Interviewer: The target is an SRPBCC family protein from Nocardioides: MADVTIDLDINASATDVFNYISDYTKCSSYIYGLQHLQPLTELTRGKGAKFEGRVKMGASLESCVEVTEFEEGVHYATQSFKGVKNGMDWTVSPVDDGNAKVRLIWTFDFGSGIAGRTIGKLVEPFIKIAAKQSAEDLKNGIEAGA

The starting minibinder is: ENWPTLRLIFDFLEEMQTELLAKIDNLENSTREDFEKFQRKYKKKADALLDYFARKGIHSKEIRSAFAELEKNLKESIEEFLKEKN

Here is the predicted structure of the unmutated complex.
């Protein structure tokens, strides 16, 4: 299992930040390697919304995810229930009317045992680099709209 | 452009991981020499990739640090595999 934590300061309100990250139609602008993301439920925002997605990170990695936590303006989490095991946990905190802090915790499970733990150790530094690039794209995307 | 750079890195990782997993699956028949050849092969490929980035003007300390960490972690993992075999 690999965990990556990214902290980011964004020059936009917490509301604008949260609305951007919780809008599935924006994900391709900041999720590294996202090839598609398609709703599986009529609900596309909030707890219980489900999506099927594909990410190209060398191999194509497919998973289905569910929004498991959703606190408007504050907290947004997904957990895979099919395919590659992964989770995203977003926390948004206001600094003032036009600035917010964002924390992303992104987890992956490459399988149990010595093979999975070894792969996790080897890829984690590079997943962190990809996550930092995604954070920069997110910041730029949000701030360009503000 | 950072996305094409990351694509090349993850292509490298996928290739390396596939070969490493095969050696782990057949650990009882994998020798120290097999792992040393593997390490030399992928060190050479990593250095070539870093040289390619440098020629393109990409001088990321984070990328170089990640490859150094990869090399260290791989070496440590291989020594653990070989100790358990003996």
């Amino acid at each position: 299992m690999a965990d990556v934590t990214i902290d980011l300061d964004i020059n936009a309100s917490a509301t604008d930040v949260f609305n951007y990250i919780s809008d599935y139609t924006k994900c391709s602008s900041y999720i590294y390697g996202l090839q598609h993301l398609q709703p599986l439920t009529e609900l596309t925002r909030g707890k219980g919304a489900k999506f099927e997605g594909r990410v190209k990170m060398g191999a194509s990695l497919e998973s289905c995810v569910e929004v498991t936590e959703f606190e408007e303006g504050v907290h947004y989490a997904t957990q895979s229930f099919k395919g590659v095991k992964n989770g995203m946990d977003w926390t948004v905190s206001p600094v003032d009317d036009g600035n917010a802090k964002v924390r992303l915790i992104w987890t992956f499970d490459f399988g149990s045992g010595i093979a999975g733990r070894t792969i996790g150790k080897l890829v984690e530094p590079f997943i962190k680099i990809a996550a930092k690039q995604s954070a920069e794209d997110l910041k730029n995307g949000i701030e360009a709209g503000a | 452009e950072n996305w094409p750079t990351l694509r090349l890195i993850f292509d490298f990782l996928e290739e390396m991981q596939t070969e490493l997993l095969a050696k782990i699956d057949n650990l009882e028949n994998s020798t120290r020499e097999d792992f040393e050849k593997f390490q030399r092969k992928y060190k050479k490929k990593a250095d070539a990739l870093l040289d390619y980035f440098a020629r393109k003007g990409i001088h990321s300390k984070e990328i170089r640090s990640a490859f150094a960490e990869l090399e260290k972690n791989l070496k440590e993992s291989i020594e653990e595999f070989l100790k358990e075999k003996n």

Designer: Every structure and outcome here is a computed prediction, untested by experiment.

Interviewer: The binder's L13, in helix 1, rests against the target's F126. Would L13->M hurt binding?

Designer: No, likely no real effect is predicted. Methionine keeps that contact and also reaches target L122 and V123, but the wider reach brings no evident benefit. The starting design remains our reference, the best so far.

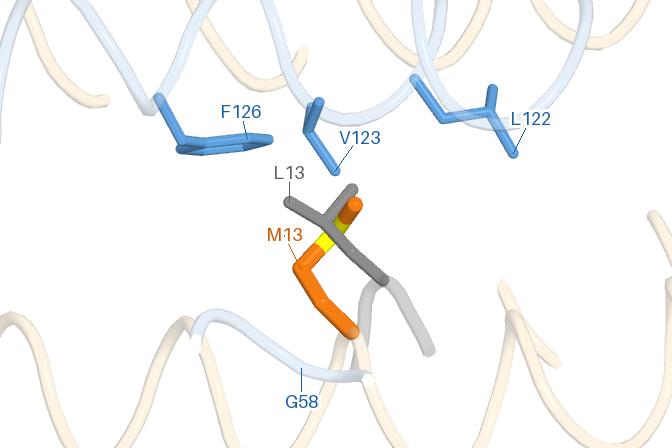
L13->M near target G58, L122, V123 and F126, with the old side chain gray, the new one orange and target residues blue. Here and below, any dashes link polar atoms that lie close in one sampled model; the text follows the consensus of the predictions, so the two can differ.

Interviewer: Binder R7, also in helix 1, makes a backbone hydrogen bond to target Y32. Does the R7->D variant lose affinity?

Designer: No, it gains predicted affinity and becomes the reference. Aspartate keeps the backbone bond and adds another from its side chain to the same tyrosine. A short acceptor seems well suited to this target loop.

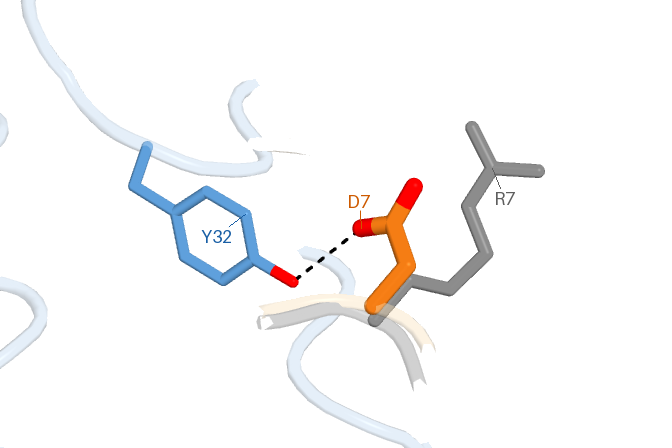
R7->D beside target Y32.

Interviewer: One turn along, binder F10 sits among target Y32, M57, F126, I127 and A130. Characterise the effect of F10->I.

Designer: Unfavourable: modelled binding suffers. Isoleucine holds the target's loop residues Y32 and M57 but loses all three helix partners. It probably cannot span the gap that the ring fills.

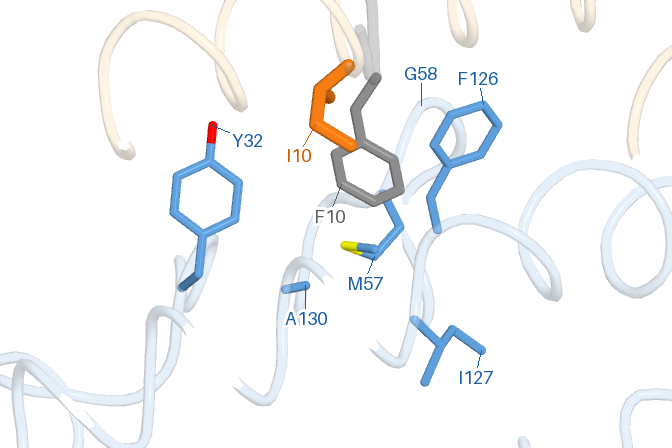
F10->I among target Y32, M57, F126, I127 and A130.

Interviewer: How does F10->V, replacing that same bridging ring, change affinity?

Designer: It is expected to lower it. Valine likewise touches only target Y32 and M57. It is hydrophobic, but smaller still, and presumably leaves space unfilled beside the target's helix.

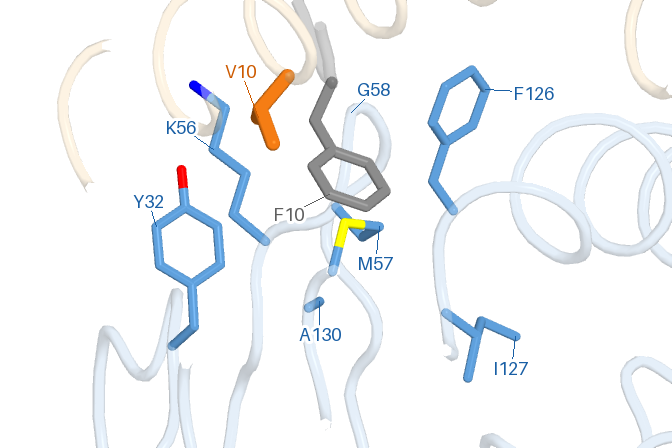
F10->V among target Y32, M57, F126, I127 and A130.

Interviewer: Frankly, is F10->L, in the same pocket, bad news for binding?

Designer: Yes, predicted binding suffers, so F10 stays. Leucine branches differently, yet keeps just the same two loop contacts. Together, these variants suggest that the pocket needs the reach and broad face of a ring.

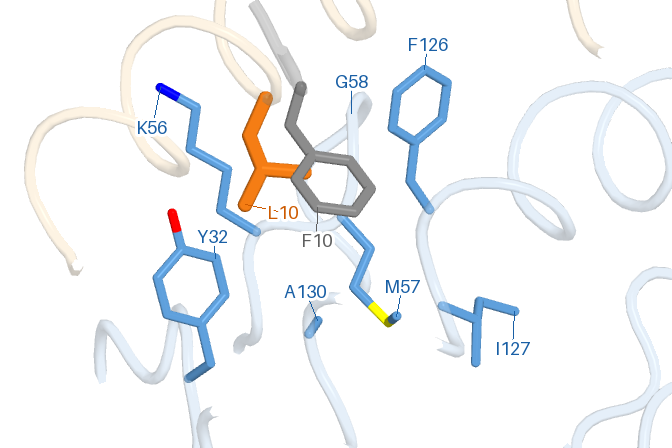
F10->L among target Y32, M57, F126, I127 and A130.

Interviewer: Binder L20, in helix 1, grazes target T118 and L122, while binder F81, in helix 3, covers target I114 and T118. Would L20->I with F81->I hurt?

Designer: No, binding should be much the same in the model, and neither change is kept. Binder I20 now meets target T118, while binder I81 touches only target I114. One position may be making up for the other.

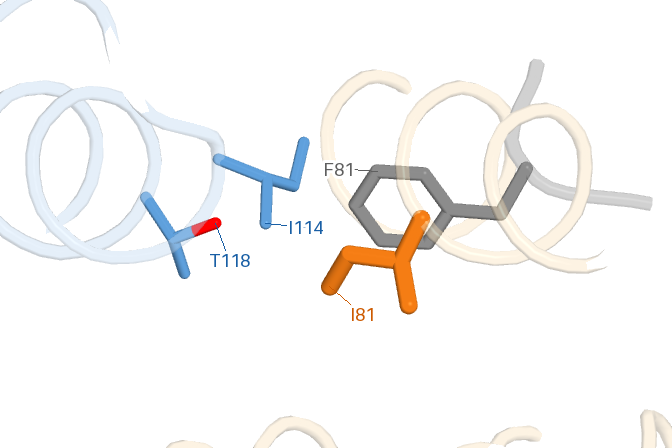
F81->I beside target I114 and T118.

Interviewer: Given that leucine's faint contact with target T118 and L122, does the L20->Q variant lose affinity?

Designer: Yes, computed affinity is lost. Glutamine settles against target T118, but binder Q17 leaves target I119. A polar amide may be costly to shield from water on this largely hydrophobic stretch.

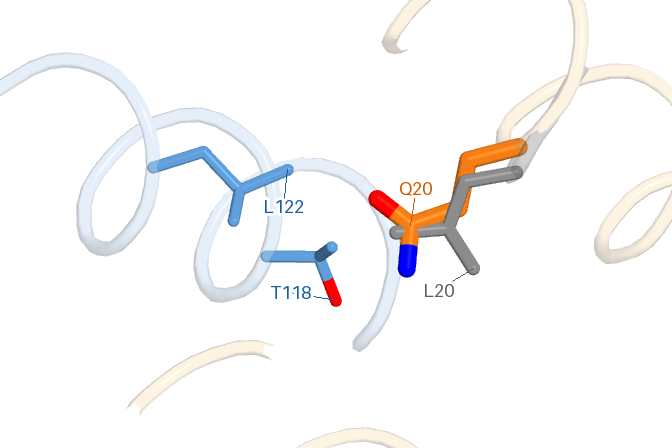
L20->Q near target T118 and L122.

Interviewer: Binder L21, in helix 1, lies against target A115 and I119, and binder I63, in helix 3, brushes target I129. Characterise L21->F with I63->A.

Designer: Unfavourable: binding is predicted to weaken. The ring meets target T118 and I119, leaving A115, while the alanine stays marginal. Binder W3 also loses its hydrogen bond to target D137. The ring may fit poorly, or alanine may loosen the binder's own packing; this pair cannot separate them.

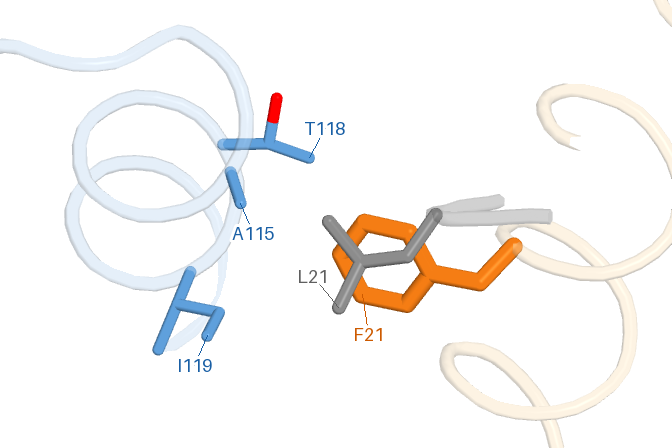
L21->F near target A115, T118 and I119.

Interviewer: The reference's D7 makes two hydrogen bonds to target Y32. How does D7->I change affinity?

Designer: The prediction is that it falls. The backbone bond survives, but isoleucine's side chain cannot form the other. Both arginine and isoleucine lack that second bond here, which probably explains aspartate's advantage.

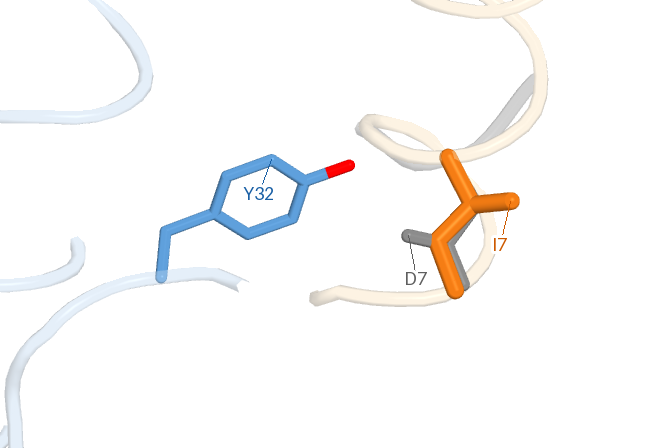
D7->I beside target Y32.

Interviewer: Binder E1, in the opening loop, only just reaches target D137. Is E1->S bad news when paired with F81->I, which replaces the ring on target I114 and T118?

Designer: No, good news: predicted binding rises, and both changes enter the reference. Serine has no lasting target contact, and isoleucine keeps target I114. Binder M16 meets target L122, while binder N73 and E80 engage target K121 through a hydrogen bond to its backbone and a salt bridge, respectively. Removing a negative charge near target D137 might help, but neither change appears alone, so the credit stays with the pair.

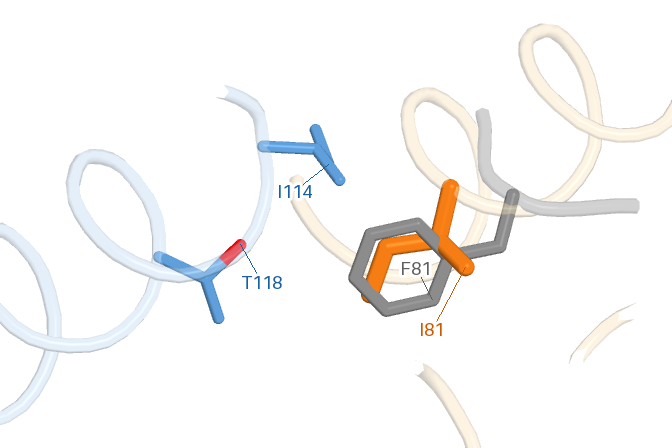
F81->I beside target I114 and T118.

Interviewer: Binder M16, in helix 1, now leans on target L122. Would M16->R hurt?

Designer: No, little effect is expected, and the reference stands. Arginine finds no steady partner, while binder D11 gains a salt bridge to target K56 and binder L6 reaches target I129. The methionine contact seems dispensable, or those gains offset it.

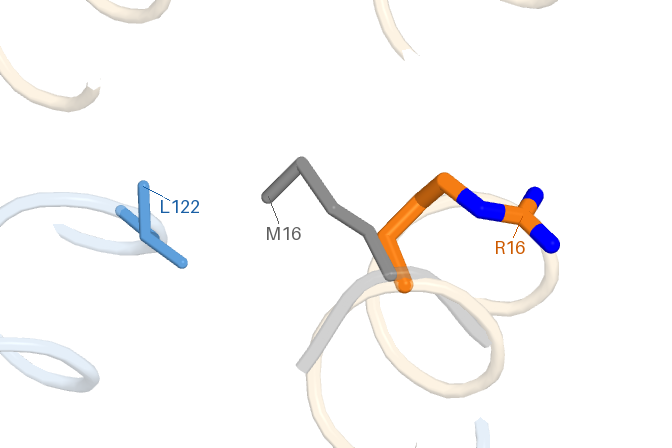
M16->R near target L122.

Interviewer: In helix 3, binder E69 rests on target P125. Does the E69->D variant lose affinity?

Designer: No, modelled affinity is preserved. Aspartate carries the same charge and still reaches the proline, so the extra length appears unnecessary. With no gain, E69 stays.

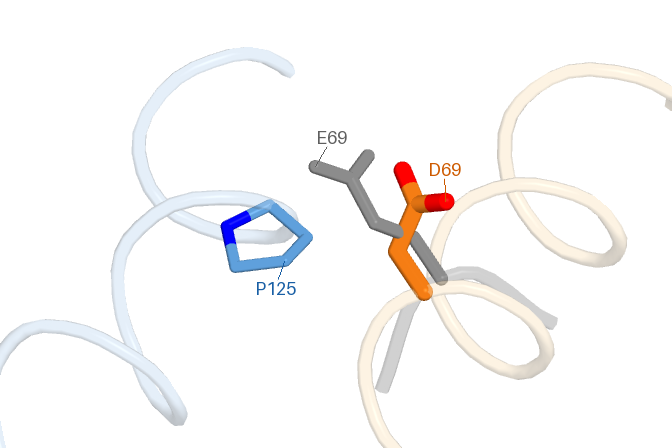
E69->D beside target P125.

Interviewer: Binder W3, early in helix 1, touches target Y32, Q133, S134 and D137, hydrogen bonding to the last. Binder L74, in helix 3, meets target L122. Characterise W3->R with L74->F.

Designer: Neutral: predicted binding is about unaltered, and neither is kept. Arginine lies along target Y32 and Q133 and forms a salt bridge with D137, plausibly standing in for tryptophan. Phenylalanine retains target L122. Opposing effects could also be cancelling.

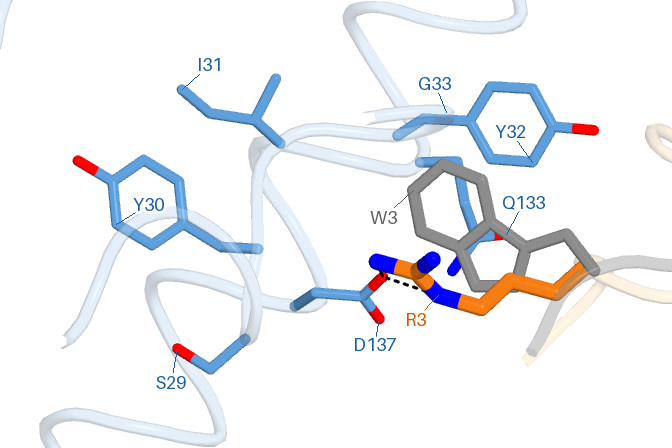
W3->R near target I31, Y32, Q133 and D137.

Interviewer: Binder L6, in helix 1, nestles among target Y32, A130 and Q133, with a backbone hydrogen bond to that tyrosine. How does L6->A change affinity?

Designer: It lowers predicted affinity sharply. Alanine keeps both interactions with target Y32 but loses A130 and Q133. No other contacts shift, so the likely cause is a gap where leucine wedges between the target's loop and helix.

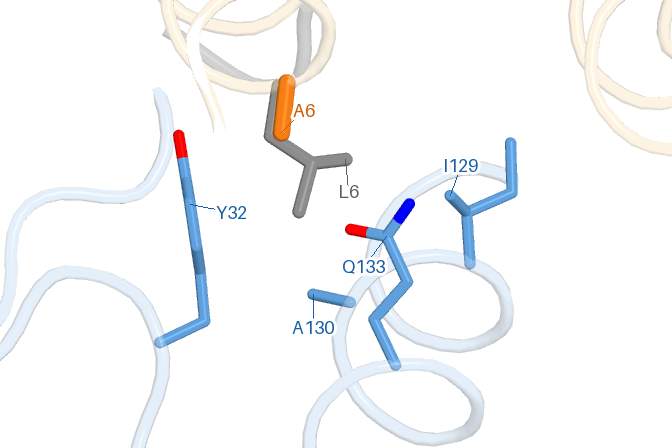
L6->A among target Y32, I129, A130 and Q133.

Interviewer: Binder W3 and L6 both touch target Y32 and Q133. Is W3->I with L6->W bad news?

Designer: Yes, computed binding suffers. Binder W6 spreads over target Y32, F126, I129, A130 and Q133, but binder I3 has no stable contact. Binder D7 also loses both bonds to target Y32, and binder F10 leaves target F126. The bulky ring may displace its neighbours, though losing tryptophan at position 3 could matter too.

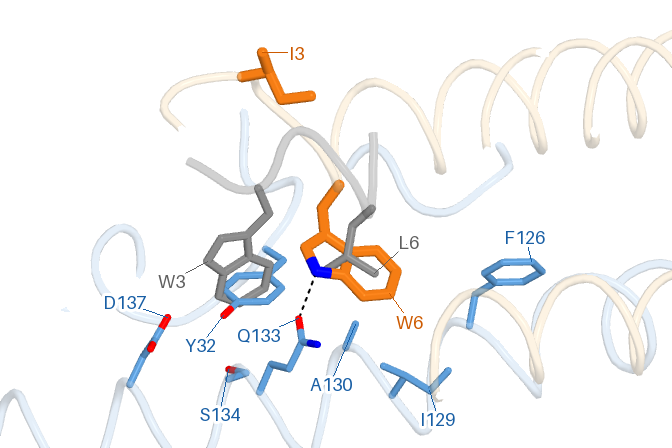
L6->W and W3->I near target Y32, F126, A130, Q133 and D137.

Interviewer: Take binder L6 again, between target Y32, A130 and Q133, and binder E69, on target P125. Would L6->I with E69->K hurt?

Designer: Yes, it's predicted to hurt. Lysine still touches the proline. Isoleucine trades target A130 for I129 and loses the backbone bond to Y32. Branching close to the backbone may suit this slot poorly, but the charge reversal at binder position 69 could contribute.

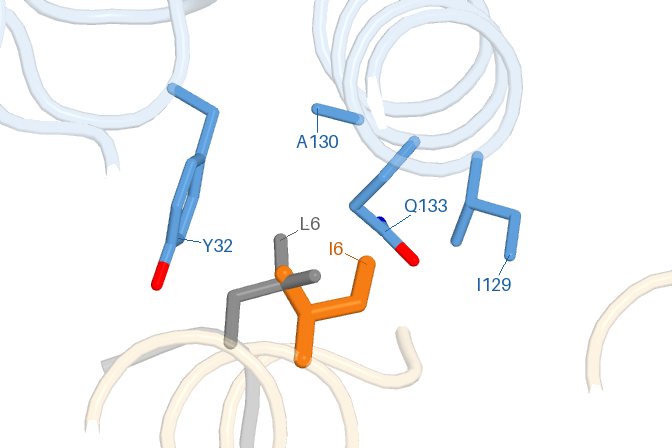
L6->I among target Y32, I129, A130 and Q133.

Interviewer: Binder E80, in helix 3, touches target I114 and forms salt bridges with target R117 and K121. Does the E80->D variant lose affinity?

Designer: No, affinity is expected to hold, and the reference is unchanged. The shorter acid keeps only the bridge to target K121. The other contacts may add little, as is common for salt bridges exposed to water.

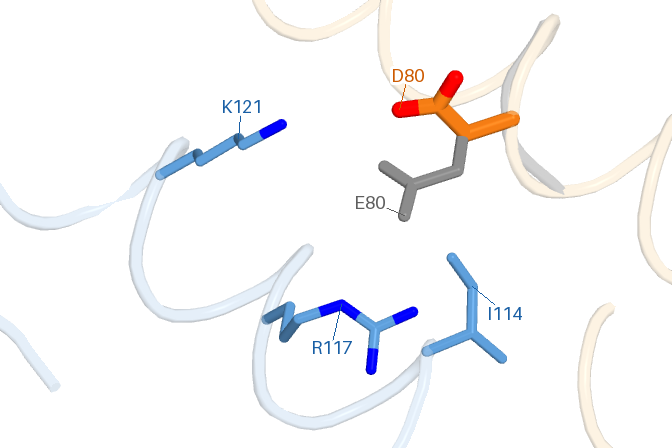
E80->D near target I114, R117 and K121.

Interviewer: Binder I24, in helix 1, skims target I114 and A115. Characterise I24->E together with L6->Y, in the slot lined by target Y32, A130 and Q133.

Designer: Strongly unfavourable: modelled binding suffers badly. Tyrosine keeps target Y32 and Q133 but exchanges A130 for I129. Glutamate lies against target I114, and binder Q17 loses target I119. An oversized ring, a charge on a hydrophobic patch, or both could be responsible.

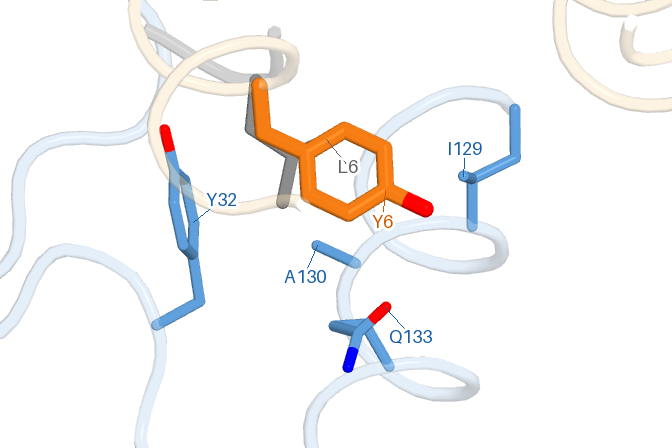
L6->Y among target Y32, I129, A130 and Q133.

Interviewer: Binder Q17, in helix 1, contacts target I119. How does Q17->L change affinity?

Designer: It raises predicted affinity, giving a new reference. Leucine keeps target I119 and adds L122. It probably matches those two hydrophobic side chains better than a polar amide does.

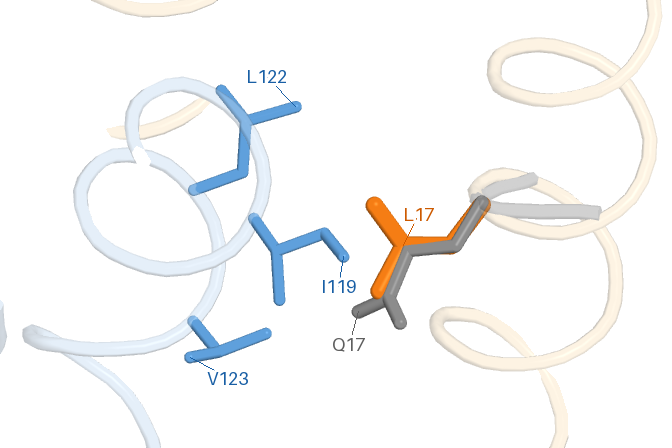
Q17->L near target I119, L122 and V123.

Interviewer: Which design is best overall?

Designer: The one carrying E1->S, R7->D, Q17->L and F81->I. It is predicted to bind far better than the start, with a confidently modelled interface. Its sequence is: SNWPTLDLIFDFLEEMLTELLAKIDNLENSTREDFEKFQRKYKKKADALLDYFARKGIHSKEIRSAFAELEKNLKESIEEILKEKN

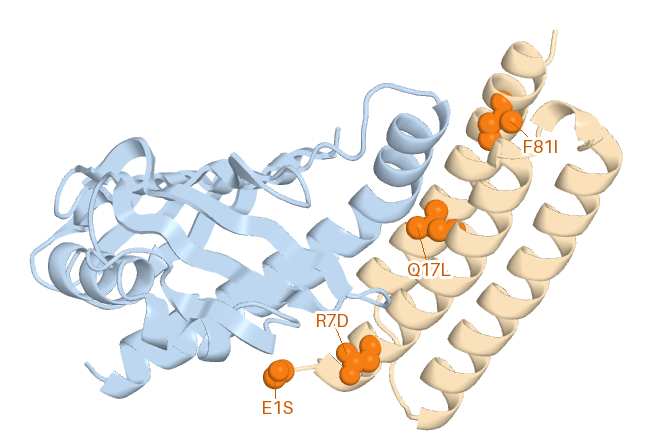
The final complex, with the target pale blue, the binder pale orange and the side chains that differ from the start as orange spheres.

Interviewer: What does this target want from a binder?

Designer: The predictions favour a closely fitted hydrophobic face on helix 1. Leucine at binder position 6 and phenylalanine at 10 each link the target's Y32 loop to the helix around A130. Aspartate at 7 adds a hydrogen bond to that tyrosine, and leucine at 17 covers target I119 and L122, with binder L21 continuing the strip. Helix 3 runs along target I114, L122, P125 and F126, and accepts shorter acids at binder positions 69 and 80.

They disfavour smaller aliphatic side chains at binder position 10, isoleucine at 7, glutamine at 20 and especially alanine at 6. Aromatics or isoleucine at 6, phenylalanine at 21 and a charge at 24 also look risky, though that evidence comes only from paired changes. Extra contacts alone do not reliably raise predicted affinity; each side chain needs a size, shape and polarity suited to the patch it faces.